Substitutions in an antibody Fv against a dinitrogenase iron-molybdenum cofactor biosynthesis protein

The starting design was an antibody Fv modelled against a dinitrogenase iron-molybdenum cofactor biosynthesis protein from Bacillota. All structures and changes in binding described here came from a computational model assessing predicted interfaces, and none was measured.

Target sequence: MKIAVNYDNGNIFQHFGSTKQFKLYEVENQKVVSTRLLDANPQGHATLAVQLIDEKVNVVICGTLGMRMLNLLEEGGIEVCGNVEGSCDQAVEAYLEGNLQYSKEAHACSCSH

Starting design: VH: EVQLVESGGGLVQPDGSLRLSCAVSGYTLDDDDFVNWIRQTPGKGLEWVASVFGYTVPFYNPSVKGRITISRDGSKNTFYLQMNSLRAEDTAVYYCAKAEIYDYIDPSGVWGQGTLVTVSS VL: DIQLTQSPSSLSASVGDRVTITCRASKSLIINGKNYLNWYQQKPGRAPKLLIYAASSLQSGVPSRFSGSGSGTHFTLTISSLQPEDFATYYCQQQFITSTTFGQGTKVEIK

Folding the sequences together gives this model.
Amino acid sequence: MKIAVNYDNGNIFQHFGSTKQFKLYEVENQKVVSTRLLDANPQGHATLAVQLIDEKVNVVICGTLGMRMLNLLEEGGIEVCGNVEGSCDQAVEAYLEGNLQYSKEAHACSCSH
Amino acid sequence: EVQLVESGGGLVQPDGSLRLSCAVSGYTLDDDDFVNWIRQTPGKGLEWVASVFGYTVPFYNPSVKGRITISRDGSKNTFYLQMNSLRAEDTAVYYCAKAEIYDYIDPSGVWGQGTLVTVSS
Amino acid sequence: DIQLTQSPSSLSASVGDRVTITCRASKSLIINGKNYLNWYQQKPGRAPKLLIYAASSLQSGVPSRFSGSGSGTHFTLTISSLQPEDFATYYCQQQFITSTTFGQGTKVEIK
């Protein structure tokens, strides 16, 4: 299983479309077995969802995102844990323990966030 | 008032090329917009051709992939359909359409009037 | 690929009749508890007009005699009392970001 987190220096980067890096976690038997950083596509925005789908990501833990971004990720088979703040590593551990607090609420307007 | 106006249709030879334009007025396209090209063979049903999300993420009907390219030009508030290697089955009225957001749903609520493409030898 | 099948392909009806059109999807159209299924009306020589979005939500300016129902893979458009201006072709549409598909259409004609 592969988990991606929008990454900013150890913390979850909040605005999905402007993410510069992802931290990828390989998970086996409910344990992280490896991690790597992935440079986000510099075009950003919708290209980031395509990038995660191409990377075979199963779960993304992220901050805020637009409704169309959420839809694209979910259509690509990615579980979205949105509106999460704080440490990337702690969020992944909380997810694996079933304790992560998150929502799928997304911004409905066509404005960037 | 949001309006879409297609142009660039006409008569073209098989294996030829054509570029359709969709000019948007009353609204400025941004990087969250979702726009579509939809065609209709005379007397027949609607067929999705292509979409673009933002400026750079296109999606295509498999039946046209490799021959057709959708694009946007934010500086001109316009999006395009480049059509190559045209065939008789590409003869249709081509509509551009823009998705609108209703309670997290993106229906095609704004349509142009259509432009006719005829591919004949 | 998602396929949409409408039934019937055509029908003849009289003013005042109740008309029911069905749309069946090859996969569930639910994302985040919402159905991504729309209904359009099209008259000859005109662009399609949105009637119903999200399976059952009536578009602004559309008469209340139109209603949509269903969820997941089975959907219905109903015209409760057919009016002269309702003779047209009706399409269902699945609208995802990655793809969109239309049903083959249902032509409603005057009997």
């Amino acid at each position: 299983m592969k988990i991606a987190v929008n990454y900013d220096n150890g913390n979850i980067f909040q605005h999905f479309g402007s993410t510069k890096q992802f931290k990828l976690y390989e998970v086996e038997n409910q344990k992280v077995v490896s991690t790597r950083l992935l440079d986000a596509n510099p075009q950003g925005h919708a290209t980031l969802a395509v990038q995660l789908i191409d990377e075979k990501v199963n779960v993304v833990i992220c901050g805020t995102l637009g409704m169309r971004m959420l839809n694209l990720l979910e259509e690509g088979g990615i579980e979205v844990c949105g509106n999460v703040e704080g440490s990337c590593d702690q969020a992944v551990e909380a997810y694996l323990e079933g304790n992560l607090q998150y929502s799928k609420e997304a911004h409905a307007c066509s404005c960037s966030h | 008032e949001v309006q879409l106006v297609e142009s660039g249709g006409g008569l073209v030879q098989p294996d030829g090329s054509l570029r359709l334009s969709c000019a948007v007025s009353g609204y400025t396209l941004d990087d969250d917009d979702f726009v579509n090209w939809i065609r209709q063979t005379p007397g027949k049903g609607l067929e999705w051709v292509a979409s673009v999300f933002g400026y750079t993420v296109p999606f295509y009907n498999p039946s046209v992939k490799g021959r057709i390219t959708i694009s946007r030009d934010g500086s001109k508030n316009t999006f395009y359909l480049q059509m190559n290697s045209l065939r008789a089955e590409d003869t249709a009225v081509y509509y551009c359409a823009k998705a609108e957001i209703y309670d997290y749903i993106d229906p095609s609520g704004v349509w142009g009037q259509g432009t006719l493409v005829t591919v004949s030898s | 690929d998602i396929q949409l099948t409408q039934s019937p392909s055509s029908l003849s009806a009289s003013v005042g009749d109740r008309v029911t059109i069905t749309c069946r999807a090859s996969k569930s159209l639910i994302i985040n508890g919402k159905n991504y299924l729309n209904w359009y009306q099209q008259k000859p020589g005109r662009a399609p007009k949105l009637l119903i979005y999200a399976a059952s939500s009536l578009q602004s300016g559309v008469p209340s005699r139109f209603s949509g129902s269903g969820s997941g893979t089975h959907f219905t458009l109903t015209i409760s009392s057919l009016q002269p201006e309702d003779f047209a072709t009706y399409y269902c549409q699945q609208q995802f970001i990655t793809s969109t598909t239309f049903g083959q259409g249902t032509k409603v004609e005057i009997k």

Heavy-chain residues carry the prefix H:, light-chain residues carry L:, and target residues have no prefix. Numbering runs sequentially along each chain and follows no antibody scheme.

The Fv sat mainly over the target helix that includes Met67 to Glu75. CDR-H2 reached a neighbouring patch, with H:Phe53 against Ala46 and Arg68, H:Thr56 against Gln43, and H:Val57 against Ala46 and Thr47. In CDR-H3, H:Ile101 touched Arg68, H:Asp106 formed a salt bridge with it, and H:Tyr104 lay against Met67 and Ala108. The light chain covered Asn71, Leu72, Glu74 and Glu75. This design was the first baseline, the running best from which each candidate was made.

1. The candidate paired H:D30Y with L:T98N. H:Asp30, in CDR-H1, had no stable target contact, while L:Thr98, in CDR-L3, rested against Glu75 and hydrogen-bonded to it through backbone and side chain. It scored far below the baseline and was dropped. No reliable placement on the target emerged. Replacing the hydroxyl with a longer amide may have upset the hold on Glu75, though the bulky new tyrosine could also have been responsible.

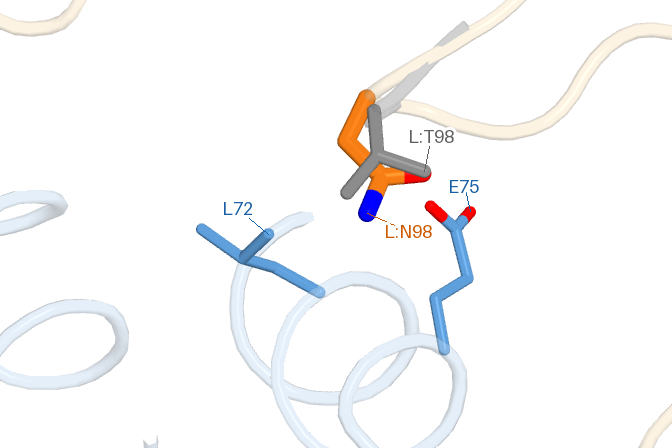
L:T98N overlaid on the earlier pose near Leu72 and Glu75, with the old side chain in gray, the new one in orange and target residues in blue. Each close-up shows one of several predicted models, with close polar atoms joined by dashes; a bond that most other predictions lack is treated as absent in the text.

2. H:F34Q replaced a CDR-H1 phenylalanine that made no lasting contact with the target. The substitution was predicted to boost binding and entered the baseline. The glutamine made no lasting contact either, and L:Thr98 lost its close packing with Glu75, so the contacts did not explain the gain.

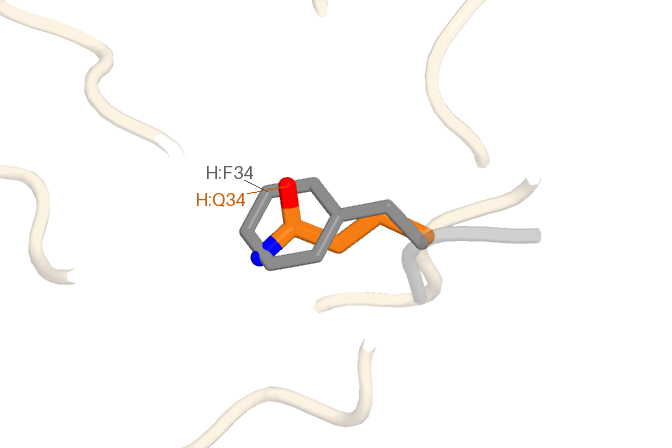
H:F34Q with the old binder overlaid on the new pose and no target residue near enough to draw.

3. H:Y104F was combined with L:N32S. H:Tyr104 lay against Met67, Arg68 and Ala108 and hydrogen-bonded to the Ala108 backbone, and the backbone of L:Asn32, in CDR-L1, bonded to Glu74. The modelled interaction got weaker, and neither substitution was kept. The serine retained the backbone bond and added hydrogen bonds to Asn71 and Glu74, but the phenylalanine lost steady contact altogether. The tyrosine hydroxyl may have anchored the ring, although its removal was not tested separately.

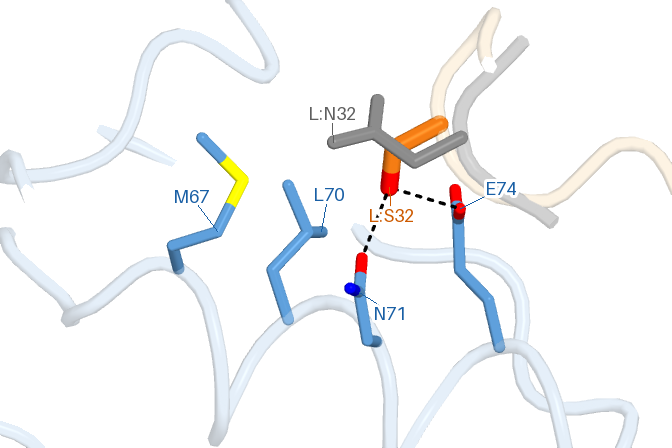
L:N32S beside Met67, Leu70, Asn71 and Glu74.

4. H:F53M, L:Y36V and L:F96D each removed an aromatic ring. H:Phe53 had touched Ala46 and Arg68, L:Tyr36 had hydrogen-bonded to Asn71, and L:Phe96 had leaned on Glu75. This was a much poorer predicted binder and was set aside. Its position on the target was uncertain. Valine cannot make a side-chain hydrogen bond, methionine lacks a flat face, and aspartate would bring negative charge near Glu75, so any of them could have contributed.

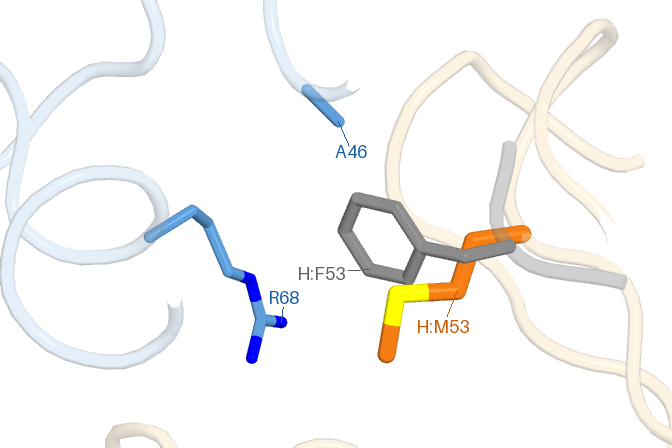
H:F53M overlaid on the earlier pose near Ala46 and Arg68.

5. H:I105V and L:T98S each trimmed one carbon. H:Ile105, in CDR-H3, had no regular target contact, and L:Thr98 still held Glu75 through backbone and side chain. The candidate ranked higher and became the baseline. Serine preserved both kinds of hydrogen bond, and the valine stayed out of contact. H:Phe59 gained contact with Leu72, while H:Asp32 lost a backbone bond to Arg68. A small hydroxyl side chain appeared sufficient at Glu75, but the gain could not be assigned to either substitution.

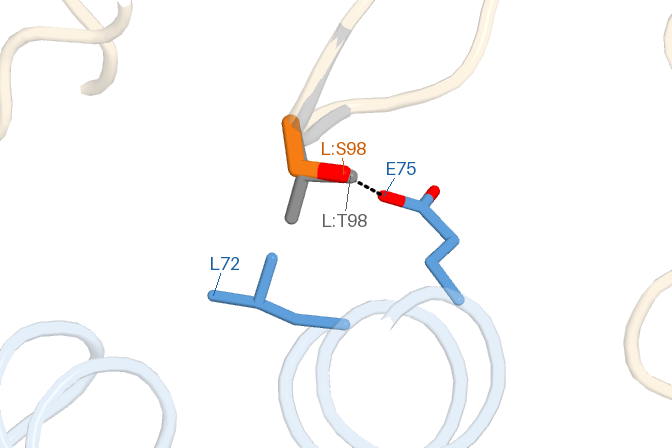
L:T98S beside Leu72 and Glu75.

6. The substitutions were H:I101D, L:I97R and L:S98Y. H:Ile101 only grazed Arg68, L:Ile97 lay against Arg68 and Leu72 with its backbone bonded to Glu75, and L:Ser98 also bonded to Glu75. Together they were predicted to diminish binding sharply, and the baseline stood. The model found no dependable binding arrangement. An arginine beside Arg68 and the nonpolar Leu72 was a plausible liability, as were the new acid and the much larger side chain at L:98.

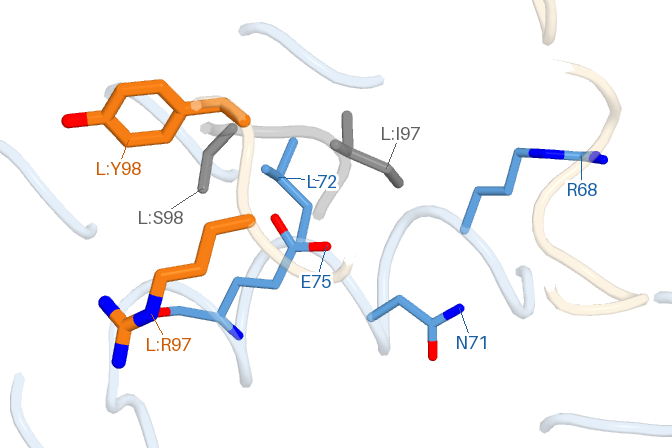
L:I97R and L:S98Y overlaid on the earlier pose near Arg68, Asn71, Leu72 and Glu75.

7. L:N32H was tried alone. The asparagine touched Leu70 and bonded to Glu74 through its backbone. The candidate scored below the baseline and was not retained. Histidine lay against Leu70 and Glu74 and hydrogen-bonded to Glu74 and the Lys104 backbone. Around Arg68, H:Asp103 gained a salt bridge, but H:Asp106 lost its own and H:Tyr104 lost contact. In this background, rearrangement of the CDR-H3 contacts may have outweighed the local gains.

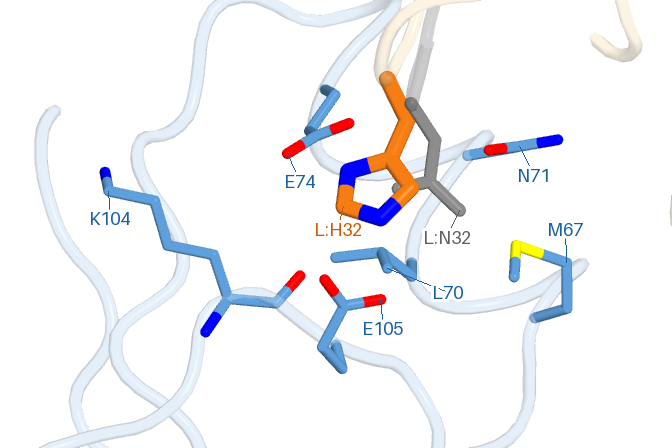
L:N32H among Met67, Leu70, Asn71, Glu74, Lys104 and Glu105.

8. H:D32Q and H:F59R were joined by L:S98Y. H:Asp32 formed a salt bridge with Arg68, H:Phe59 covered Val50 and Leu72, and L:Ser98 hydrogen-bonded to Glu75. The candidate ranked lower, leaving the baseline unchanged. The Fv shifted, with the glutamine bonding to the Ala46 backbone and the arginine pairing with Asp54. The tyrosine lay against Glu75 and Gly76 and bonded to the Glu75 backbone. These new contacts apparently did not repay the loss of the Arg68 salt bridge, the hydrophobic cover and the serine's bonds.

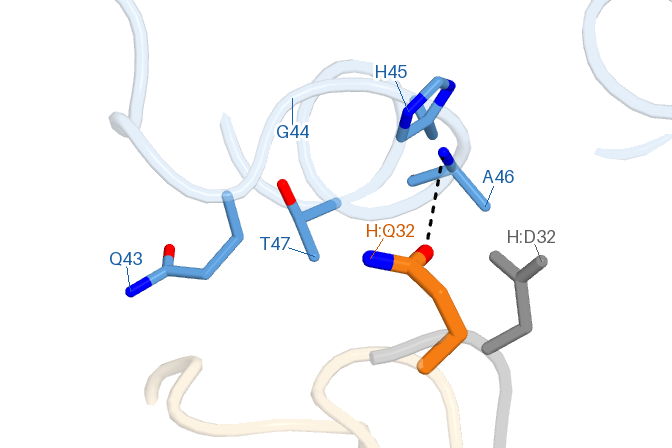
H:D32Q with the old binder overlaid on the new pose, near Gln43, Gly44, His45, Ala46 and Thr47.

9. This candidate carried H:F53L, H:I101Y and L:F96Q. Beforehand, H:Phe53 spanned Ala46 and Arg68, H:Ile101 brushed Arg68, and L:Phe96 touched Glu75. The modelled interaction became much weaker, and the set was discarded. The tyrosine reached Arg68 and the glutamine stayed against Glu75, but the leucine touched only Ala46. H:Asp32 also lost its salt bridge to Arg68. Losing the ring at H:53 was a plausible cause, since aromatic faces pack well against arginine.

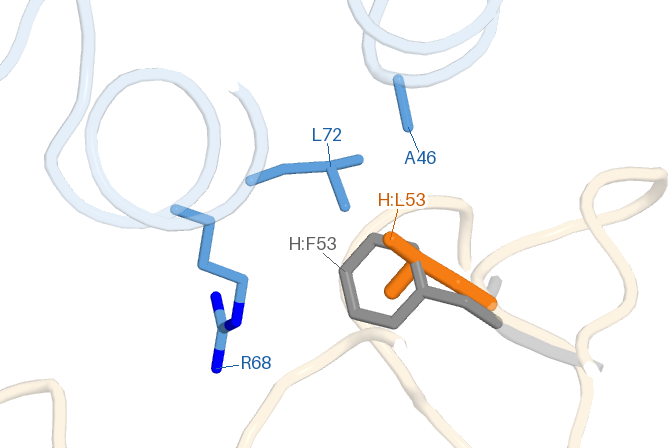
H:F53L beside Ala46, Arg68 and Leu72.

10. L:N32R, L:Y36E and L:I97L altered the light chain. L:Asn32 contacted Leu70 and Glu74, L:Tyr36 bonded to Asn71, and L:Ile97 contacted Arg68, Leu72 and Glu75. The result ranked far lower and was not carried forward. Leucine kept the isoleucine's contacts, and arginine lay along Met67, Leu70 and Glu74. The glutamate, however, made no stable contact, and H:Tyr104 came away from Arg68. The missing Asn71 bond and an extra acid near an acidic stretch of helix were likely contributors.

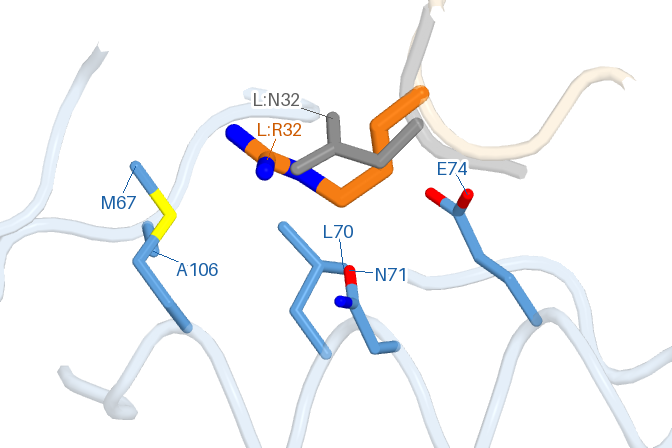
L:N32R among Met67, Leu70, Asn71, Glu74 and Ala106.

11. H:F53V changed only the CDR-H2 phenylalanine that rested against Ala46 and Arg68. It was predicted to diminish binding greatly, so the phenylalanine stayed. Valine scarcely reached either residue, and H:Asp32 exchanged its salt bridge and packing with Arg68 for a backbone hydrogen bond. This isolated result suggested that the large ring filled the space and helped position Arg68, consistent with the methionine and leucine candidates.

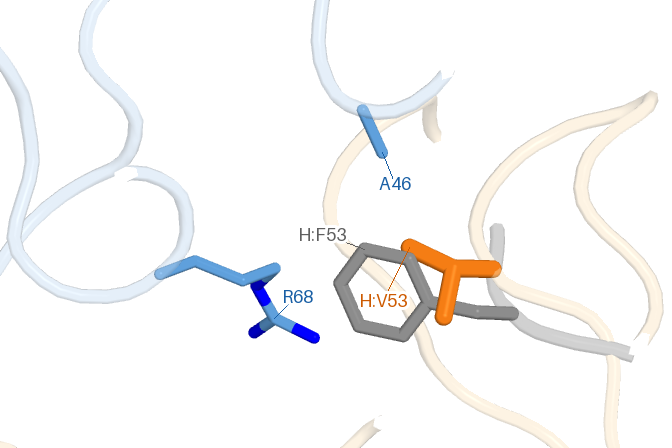
H:F53V beside Ala46 and Arg68.

12. L:N32H was combined with L:Y36R and L:I97V. The original residues contacted Leu70 and Glu74 (L:Asn32), Asn71 (L:Tyr36), and Arg68, Leu72 and Glu75 (L:Ile97). The candidate scored above the baseline and replaced it. In a shifted pose, the histidine touched Met67, Leu70 and Glu74 and hydrogen-bonded to Glu74, Glu105 and the Lys104 backbone. Arginine preserved the Asn71 bond, and valine kept the isoleucine's contacts while fitting against Glu75. H:Gln34 now bonded to Arg68, although H:Asp32 and H:Asp106 lost their salt bridges to it. Since histidine alone had ranked lower, the gain evidently needed one or both companions, perhaps through the new pose or the added positive charge.

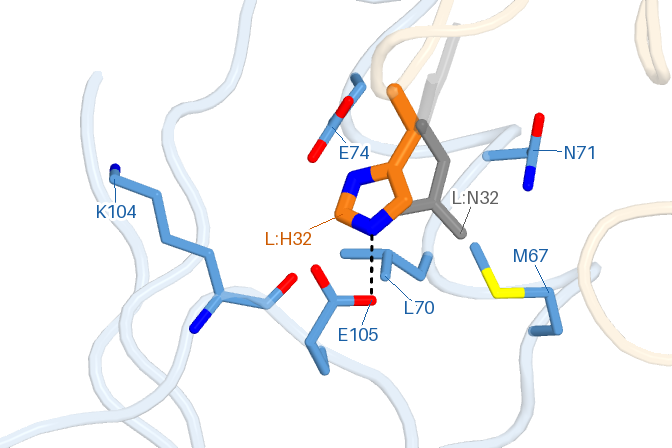
L:N32H with Met67, Leu70, Asn71, Glu74, Lys104 and Glu105.

13. H:V35L, H:T56V and H:G109D altered each heavy-chain CDR. H:Thr56 lightly touched Gln43 and Thr47, and the other two had no persistent target contact. The candidate was a far poorer predicted binder and was dropped. Contacts at the substituted positions were unchanged, but H:Gln34 lost its bond to Arg68, H:Phe53 left Met69, and H:Tyr104 left Met67. The damage was probably indirect, perhaps from crowding by the leucine or from loss of the glycine's flexibility.

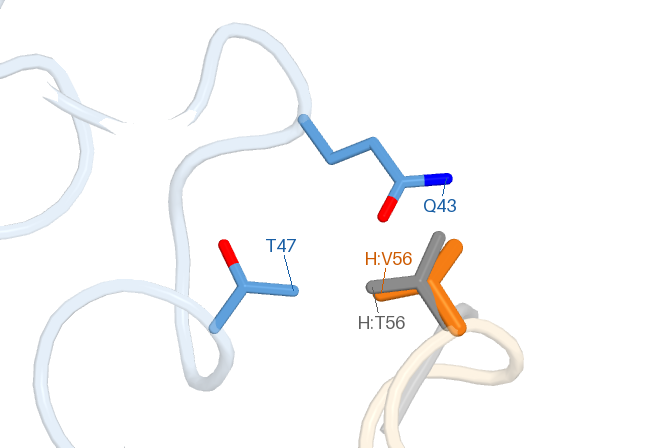
H:T56V beside Gln43 and Thr47.

14. H:Q34Y came with H:Y55E and H:P107V. H:Gln34 touched and hydrogen-bonded to Arg68, whereas H:Tyr55 and H:Pro107 had no steady target contact. The modelled interaction got stronger, and all three were kept. The new tyrosine lay against Arg68 without the hydrogen bond, and the other two positions remained out of contact. H:Tyr104 gained a backbone bond to Asn71 and contact with Ala106, and H:Thr56 settled against Gln43, while H:Ala99 lost a backbone bond to Arg68. Another ring beside Arg68 may have helped, as may freeing CDR-H3 from proline, but neither effect was isolated.

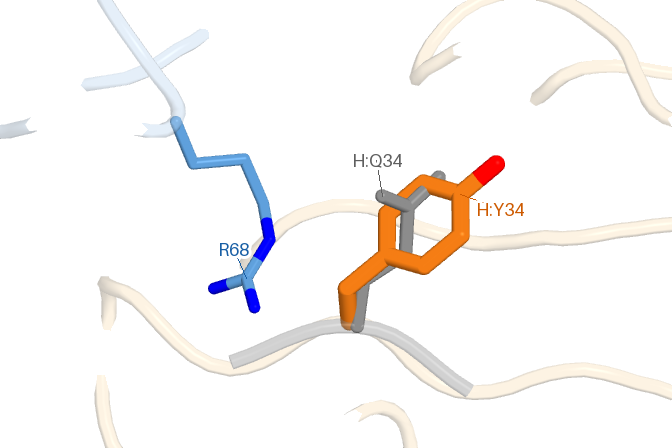
H:Q34Y beside Arg68.

Candidate 14 was the best design overall and a far better predicted binder than the start. It carried H:F34Y, H:Y55E, H:I105V, H:P107V, L:N32H, L:Y36R, L:I97V and L:T98S.

Final design: VH: EVQLVESGGGLVQPDGSLRLSCAVSGYTLDDDDYVNWIRQTPGKGLEWVASVFGETVPFYNPSVKGRITISRDGSKNTFYLQMNSLRAEDTAVYYCAKAEIYDYVDVSGVWGQGTLVTVSS VL: DIQLTQSPSSLSASVGDRVTITCRASKSLIIHGKNRLNWYQQKPGRAPKLLIYAASSLQSGVPSRFSGSGSGTHFTLTISSLQPEDFATYYCQQQFVSSTTFGQGTKVEIK

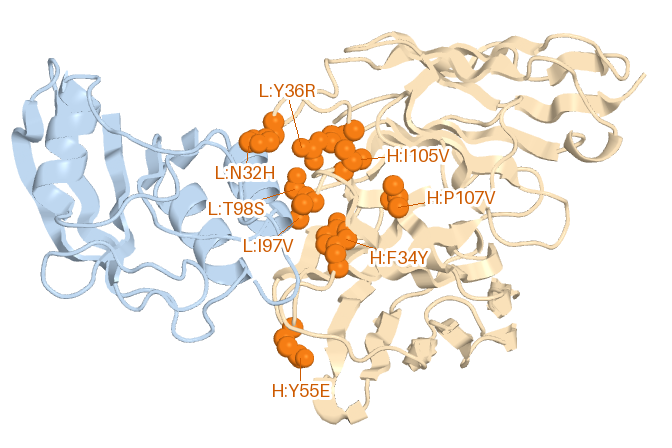
The whole final complex, with the target in pale blue, the binder in pale orange and side chains that differ from the start as orange spheres.

The final interface was modelled with confidence and centred on Arg68. The predictions favored surrounding that residue with rings at H:53 and H:34 and acids at H:32 and H:106, both of which formed salt bridges in the final model. Phenylalanine at H:53 had the clearest support, and it also covered Ala46, Met69 and Leu72. Nonpolar H:Val57, H:Phe59 and L:Val97 suited the surface from Ala46 to Leu72, and H:Tyr104 linked Met67 and Leu70 to Glu105 and Ala106.

Along the helix's polar side, the predictions favored a long hydrogen-bond donor at L:36 for Asn71 and a small hydroxyl at L:98 for Glu75. Histidine at L:32 was favored for Glu74 and Glu105, but only when introduced with L:Arg36 and L:Val97. They argued against smaller aliphatic residues at H:53 and, less firmly because the substitutions came in groups, against removing the H:Tyr104 hydroxyl, enlarging L:98, or placing acids at L:36 or L:96. Positions without target contact could not be treated as neutral, since changing them moved predicted binding in both directions.